# Editing an antibody against an ArsR family regulator

The target is a DNA-binding transcriptional regulator of the ArsR family, from Thermomonosporaceae.

Target sequence: MPDQATGGPREAAQLGCGAAVEPPSEKLREFLKGLASEQRQQMLELFAGGVELTVGTVAERLGIGQSNASQQLALLRRGGLLTSRKDGKQVRYRVDTLAVERSLTELQNYLRTCCPPSDTGDG

Starting antibody Fv, numbered sequentially along each chain: VH: QVQLQQPGAELVKPGASVRLSCKASGYGALDYPIYWVRQRPGQGLQSIGGIFLLMEITNFNERFKTKATLTVDKSSSIAYLQLNSLTSEDSAVYYCTRSKETPSGPGIAYWGQGTLVTVSA VL: DIQMTQTTSSLSASLGDRVTISCRASQDISGYLNWYQQKPDGTVKLLIYYADDLASGVSSRFSGSGSGTDYSLTIKNLEQEDIATYFCQQSDSGIKTFGGGTKLEIK

Structure prediction before any mutation:
């Protein structure tokens, strides 16, 4: 039976920090999962310059099947890296710039809390 | 506008190899893969394979995996299909092709004029 | 490889007729199917993409339909210029494959 926390920060769930830290949000976790693949990184690069692409175009340019491309694009969308819109029968993807900026800000804040930079004072 | 230019004909002997060229011109001509297709006399279109420049990979139809090699010279924008160990069964017209982006996605809309390969003793 | 089957290899019809050409895929290709026209001189032209979208500059006498594994091309009001061989082609995989073709002749 979990109780309310004892009022203090919890110990960090990740090794290496050692301090009590709030866990990453689910949104941040999905963002990191979305980026954690070389294929998805290459896929994301196709959207440079803010272009919109269909599943078929992504599949063709990467030399992969439509089902594979669709699954990978969905992971990027769930991670907030891409957004999509319906256009007739097609689904078009593009970078979700605002969601990416929010995720980057959250990631930076999380890491600074977990692993703050050392002061470079007289010490 | 993309254009694909191929030589008109090649005459080769059985057992030899031939390398067919496909010069791609126009803005963004190599932004999409180059696919190769052959047509034997009186028969349908057969996909050979495609070369995907971003991933630097080739995908081949199973029956051509050992018969064909695909390469691209990016500086000259020329794609190549090399065919090995030619037999009379390889006599055909060989097309290079590329997709055109359309509002509903890509479709193969750019076709070279084809190279007629004749394998005879 | 995804196999594409056009069971009718040759079709004869009269001017003004409506004809339908069938194509079956060995697996569900989710509408990622194109139709091509090859004229007797060997030139190839995209007619239909994504099962039922008409390519730019193609007559509205052509239409496509189908889903899953079964697709068709319909030509209304058959004209002399429609003498050609028609190929379906799947674009669902990284390896494209064509059907065997259906040769259309005017009787």
């Amino acid at each position: 039976m979990p109780d309310q926390a004892t009022g203090g920060p919890r110990e960090a769930a990740q090794l290496g920090c050692g301090a009590a830290v709030e866990p990453p949000s689910e949104k941040l976790r999905e963002f990191l999962k979305g980026l954690a693949s070389e294929q998805r990184q290459q896929m994301l690069e196709l959207f440079a310059g803010g272009v919109e692409l269909t599943v078929g175009t992504v599949a063709e340019r990467l030399g992969i099947g439509q089902s594979n491309a669709s699954q990978q694009l969905a992971l990027l969308r769930r991670g907030g890296l891409l957004t999509s819109r319906k256009d007739g029968k097609q689904v078009r993807y593009r970078v979700d710039t605002l969601a990416v900026e929010r995720s980057l800000t959250e990631l930076q804040n999380y890491l600074r809390t977990c692993c703050p930079p050392s002061d470079t004072g007289d010490g | 506008q993309v254009q694909l230019q191929q030589p008109g004909a090649e005459l080769v002997k059985p057992g030899a190899s031939v390398r067919l060229s496909c010069k791609a011109s126009g803005y963004g001509a190599l932004d999409y893969p180059i696919y190769w297709v052959r047509q034997r006399p009186g028969q349908g279109l057969q996909s050979i394979g495609g070369i995907f420049l971003l991933m630097e990979i080739t995908n081949f139809n199973e029956r051509f995996k050992t018969k064909a090699t695909l390469t691209v010279d990016k500086s000259s924008s020329i794609a190549y299909l090399q065919l090995n160990s030619l037999t009379s069964e390889d006599s055909a017209v060989y097309y290079c092709t590329r997709s055109k982006e359309t509002p509903s996605g890509p479709g193969i809309a750019y076709w070279g004029q084809g190279t007629l390969v004749t394998v005879s003793a | 490889d995804i196999q594409m089957t056009q069971t009718t290899s040759s079709l004869s019809a009269s001017l003004g007729d409506r004809v339908t050409i069938s194509c079956r895929a060995s697996q569900d290709i989710s509408g990622y199917l194109n139709w091509y026209q090859q004229k007797p001189d060997g030139t190839v032209k995209l007619l239909i993409y994504y099962a039922d979208d008409l390519a730019s500059g193609v007559s509205s006498r052509f239409s496509g339909s189908g889903s899953g594994t079964d697709y068709s091309l319909t030509i209304k009001n058959l004209e002399q210029e429609d003498i050609a061989t028609y190929f379906c082609q799947q674009s669902d995989s990284g390896i494209k494959t064509f059907g065997g073709g259906t040769k259309l002749e005017i009787k």

Every structure and binding effect described here is computed, not measured.

## Light S91→Y and D92→Y

Light S91 and D92, in CDR-L3, both make backbone hydrogen bonds with target Q66. Do two tyrosines here make a better or a worse binder?

A better one, the prediction says, and this candidate becomes the baseline. Both bonds survive, light Y92 packs against Q66, and heavy P33, F52 and L54 gain contacts at target R61 and L62. The antibody may sit more snugly overall, but neither edit can take the credit alone.

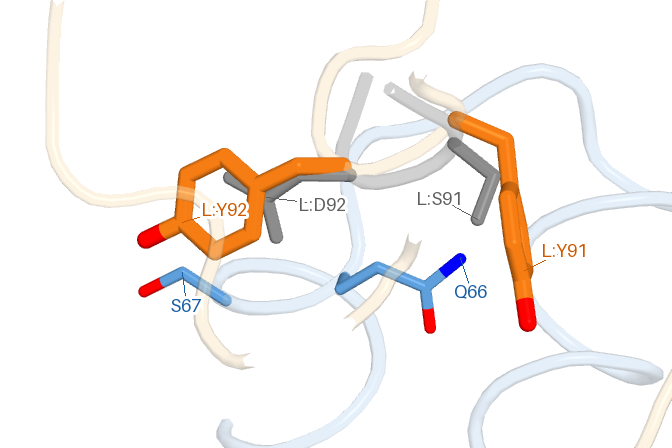
Light S91→Y and D92→Y beside target Q66 and S67, with old side chains in gray, new ones in orange and target residues in blue. These views use one predicted model apiece and draw its polar contacts as dashes; only those that persist from model to model count as bonds in the text.

## Heavy I57→T and light G94→L

Heavy I57, in CDR-H2, grazes target L62 and G63, while light G94, in CDR-L3, brushes G63, I64 and G65. Does this pair of edits enhance binding?

No, predicted binding drops. Light L94 packs against G63 and I64, but heavy T57 has no stable contact. Heavy N59 loses its hydrogen bond to the G63 backbone, and heavy P33 and F52 lose their recent gains. The leucine may crowd this target loop, or the threonine may offer too little nonpolar surface.

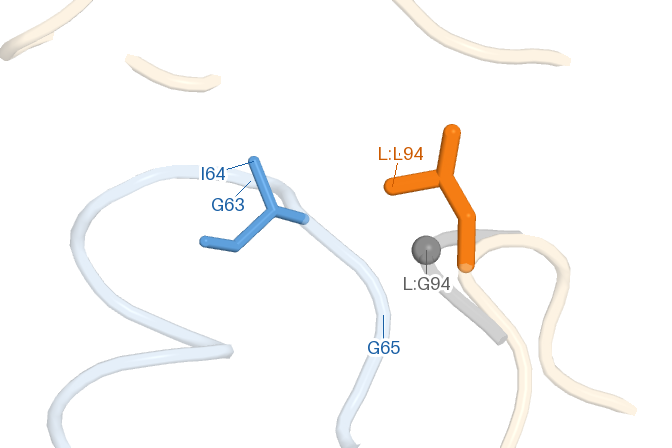
Light G94→L beside target G63, I64 and G65.

## Heavy F52→L

Heavy F52, in CDR-H2, rests against target L62 and G63. What does leucine do to complex formation?

Complex formation is predicted to be strongly disfavored. No reliable pose emerges, so there are no new contacts to read. Leucine is hydrophobic too, which suggests that the ring's size and flat shape matter.

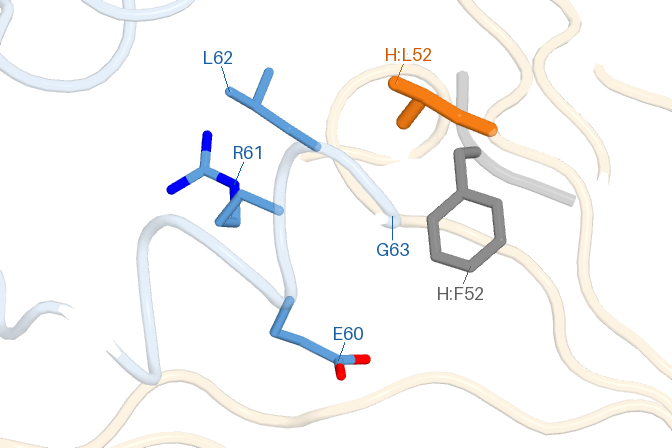
Heavy F52→L with target E60, R61, L62 and G63.

## Heavy S99→G

Heavy S99, at the base of CDR-H3, touches target E60 and hydrogen-bonds to it. Is glycine's effect on affinity positive, negative or null?

Negative, as modelled. Glycine hardly reaches E60, and heavy P33, F52 and L54 lose packing at R61 and L62. Gains elsewhere, including a salt bridge from light D53 to target K89, do not compensate. The E60 carboxylate probably needs the serine hydroxyl as a partner.

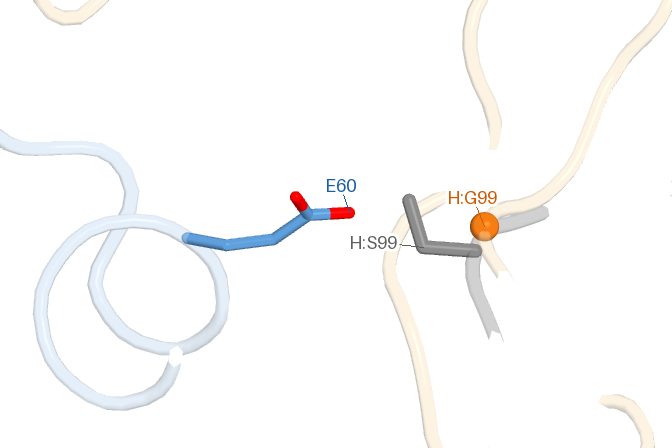
Heavy S99→G beside target E60.

## Heavy D31→N

Heavy D31, in CDR-H1, makes a backbone hydrogen bond to target R61. With asparagine, is binding tightened or loosened?

Seemingly neither, by the prediction, so the baseline stays. The bond persists, although heavy Y32 slips off target T57. Because the bond uses the backbone, the aspartate's charge appears dispensable.

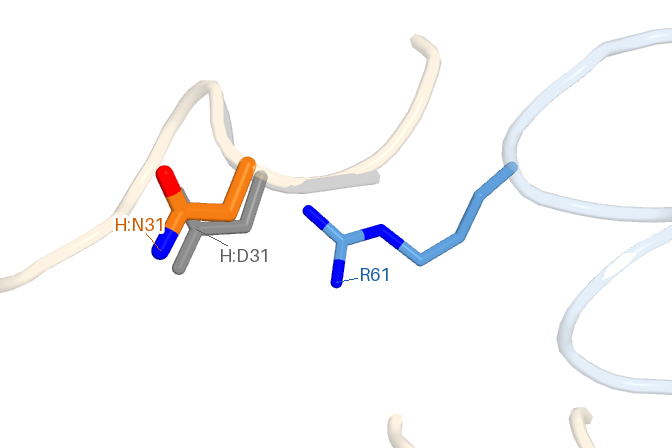
Heavy D31→N beside target R61.

## Heavy L54→M

Heavy L54, in CDR-H2, lies against target Q42, L46 and L62. Does methionine make the binder better or worse?

Predicted binding stays comparable, and the leucine remains. Methionine keeps L46 and L62 and trades Q42 for E45. Either nonpolar side chain seems able to cover these two target leucines.

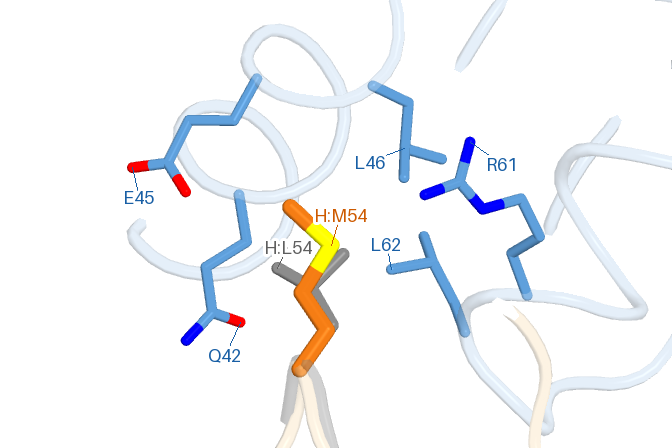
Heavy L54→M among target Q42, E45, L46, R61 and L62.

## Heavy P33→V

Heavy P33, in CDR-H1, packs against target E60 and R61. Does the valine variant enhance binding?

Yes, in the model it does, and it becomes the baseline. Valine touches the same two residues, but the pose shifts. Heavy F52 now meets target L46 and R61, and heavy M55 reaches E45, while heavy Y32 lets go of T57, E60 and R61. Replacing the rigid proline may let CDR-H2 settle better against the target's helices.

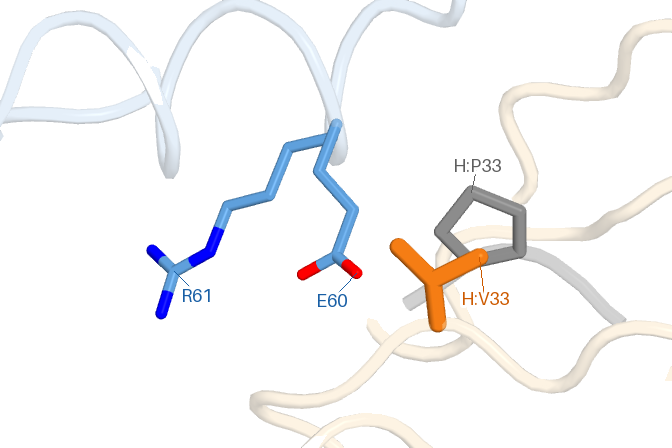
Heavy P33→V beside target E60 and R61.

## Light Y92→N

Light Y92 now holds target Q66 through a backbone-to-backbone hydrogen bond. How does asparagine affect complex formation?

It is predicted to leave it about the same, so the tyrosine stays. Asparagine makes the same bond, which needs no side chain. The ring apparently adds little in this pose.

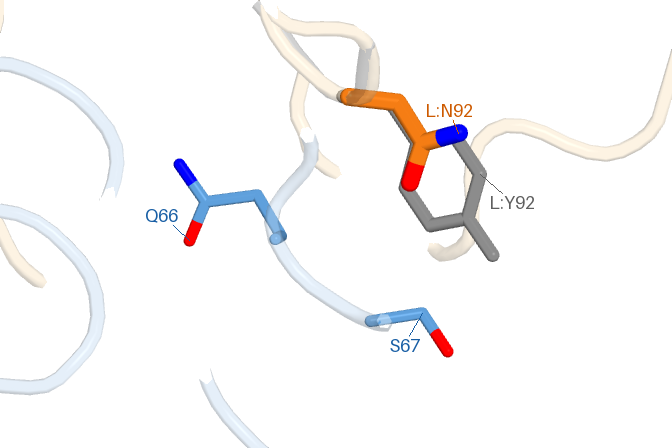
Light Y92→N beside target Q66 and S67.

## Light Y32→V and Y92→T

Light Y32, in CDR-L1, packs against target Q66, and light Y92 bonds to that residue's backbone. Is the combined effect on affinity positive, negative or null?

The computed effect is negative. Both replacements keep their contacts, but light Y91 loses its backbone hydrogen bond to Q66. The smaller, branched side chains may support this site less well. Position 92 tolerates asparagine, which casts suspicion on the valine without ruling out the threonine.

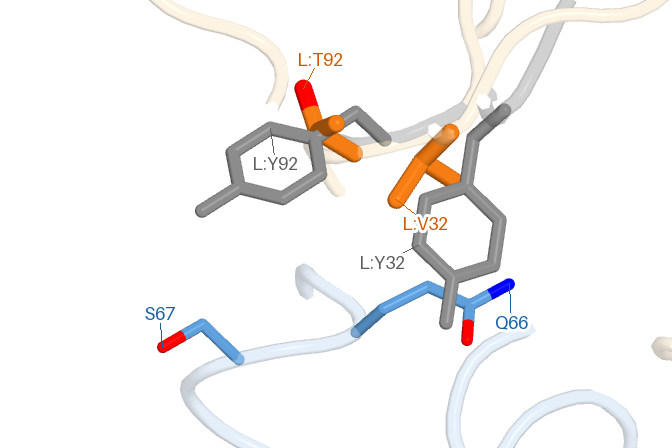
Light Y32→V and Y92→T beside target Q66 and S67.

## Heavy T102→R and G105→P

Heavy T102 and G105, in CDR-H3, both only skim target Q90. With arginine and proline, is binding tightened or loosened?

Greatly loosened, by the look of the prediction. Heavy R102 lands near the like-charged target R61, and P105 finds no lasting contact. Heavy E101 loses its hydrogen bond to T57, and heavy P106 comes away from G56 and E60. Charge repulsion, a loop distorted by proline, or both could be responsible.

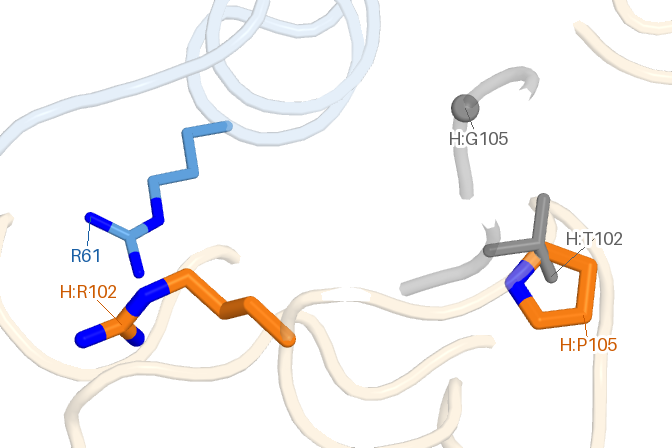
Heavy T102→R and G105→P with target R61, the old binder overlaid on the new pose.

## Heavy F52→T

In the current baseline, heavy F52 packs against target L46 and R61. Does threonine give a better or a worse binder?

A much worse one is predicted. Threonine touches L62 instead, heavy D31 loses its bond to R61, and heavy V33 leaves E60 and R61. Heavy Y32 moves onto those two residues without rescuing the candidate. As with leucine, a smaller side chain seems unable to stand in for the ring.

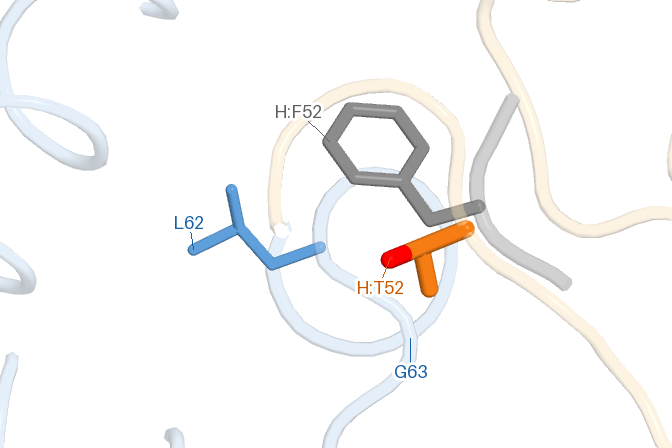
Heavy F52→T with target L62 and G63, the old binder overlaid on the new pose.

## Light S93→F

Light S93, in CDR-L3, makes only glancing contact with target I64 and G65. Does phenylalanine enhance binding?

No, it reduces modelled binding. The ring merely brushes G65 and S67. Light Y92 gains packing against S67, but light Y91 loses its bond to Q66. The added bulk may nudge the loop out of place for little return.

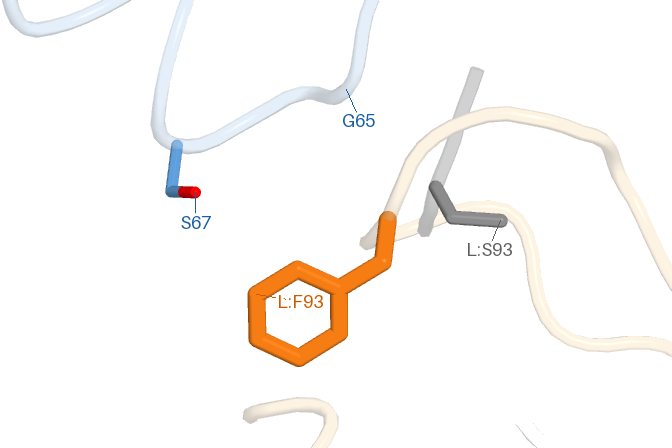
Light S93→F beside target G65 and S67.

## Heavy F52→V

This edit puts valine where heavy F52 meets target L46 and R61. What happens to complex formation?

It is predicted to be heavily disfavored, with no trustworthy pose. Leucine, threonine and valine all fare badly, so the aromatic ring probably supplies a broad packing surface that they lack.

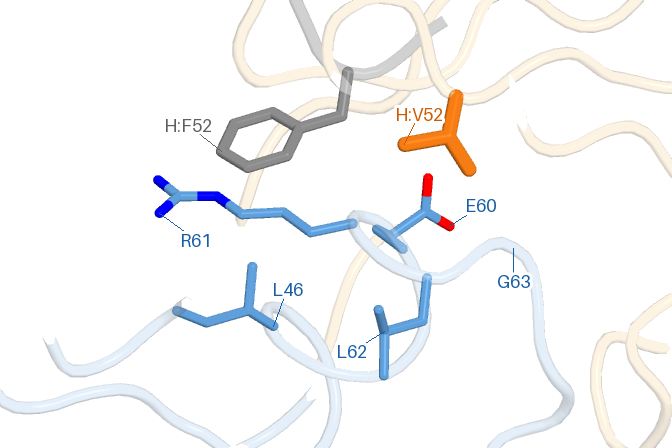
Heavy F52→V with target L46, E60, R61, L62 and G63.

## Heavy G107→V

Heavy G107, in CDR-H3, has no consistent contact with the target. Is valine's effect on affinity positive, negative or null?

Positive, according to the prediction, and this candidate becomes the baseline. Valine makes no stable target contact either, so contacts do not explain the gain. It might steady the loop next to heavy P106.

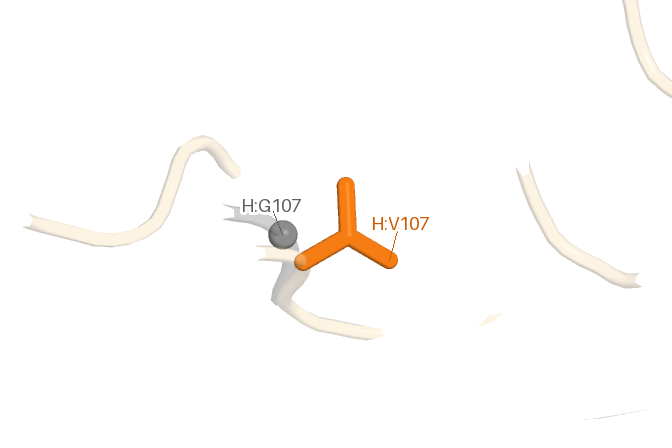
Heavy G107→V, with no target residue close enough to draw.

## The resulting design

The best design carries light S91→Y and D92→Y with heavy P33→V and G107→V. It is predicted to bind far better than the starting antibody, and its interface is modelled with confidence.

Final sequence: VH: QVQLQQPGAELVKPGASVRLSCKASGYGALDYVIYWVRQRPGQGLQSIGGIFLLMEITNFNERFKTKATLTVDKSSSIAYLQLNSLTSEDSAVYYCTRSKETPSGPVIAYWGQGTLVTVSA VL: DIQMTQTTSSLSASLGDRVTISCRASQDISGYLNWYQQKPDGTVKLLIYYADDLASGVSSRFSGSGSGTDYSLTIKNLEQEDIATYFCQQYYSGIKTFGGGTKLEIK

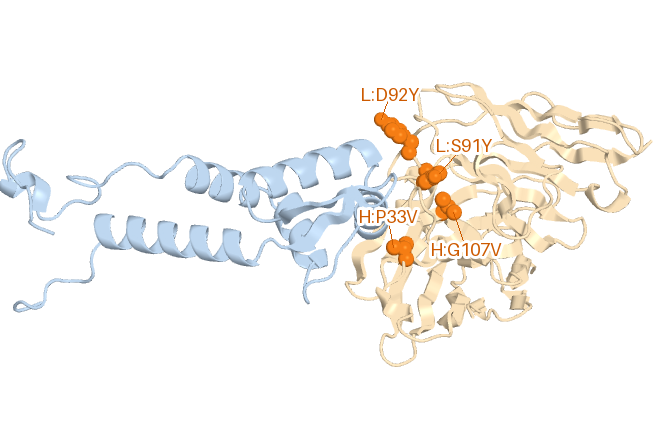
The whole final complex, with the target in pale blue, the binder in pale orange and side chains that differ from the start as orange spheres.

## What this target wants

The predictions favor a heavy chain that covers the helical surface around target E60 and R61. E60 takes hydrogen bonds from the hydroxyl-bearing heavy Y35 and S99, with nonpolar packing from V33 and P106. R61 takes a backbone bond from heavy position 31, where aspartate and asparagine both serve.

The phenylalanine at heavy 52, against target L46 and R61, looks essential. Nonpolar heavy M55 and I57 extend the cover over L46 and L62, and position 54 accepts leucine or methionine. In CDR-H3, valine is preferred to glycine at 107, and the backbone at 102 and 103 bonds to target Q90.

The light chain holds target Q66 through backbone bonds from Y91 and position 92, which accepts tyrosine or asparagine, with Y32 packed alongside.

The predictions argue against shrinking heavy F52, removing the heavy S99 hydroxyl or putting a bulky ring at light 93. They also disfavor three pairs whose members are untested alone: heavy T57 with light L94, light V32 with T92, and heavy R102 with P105, which brings a positive charge close to target R61.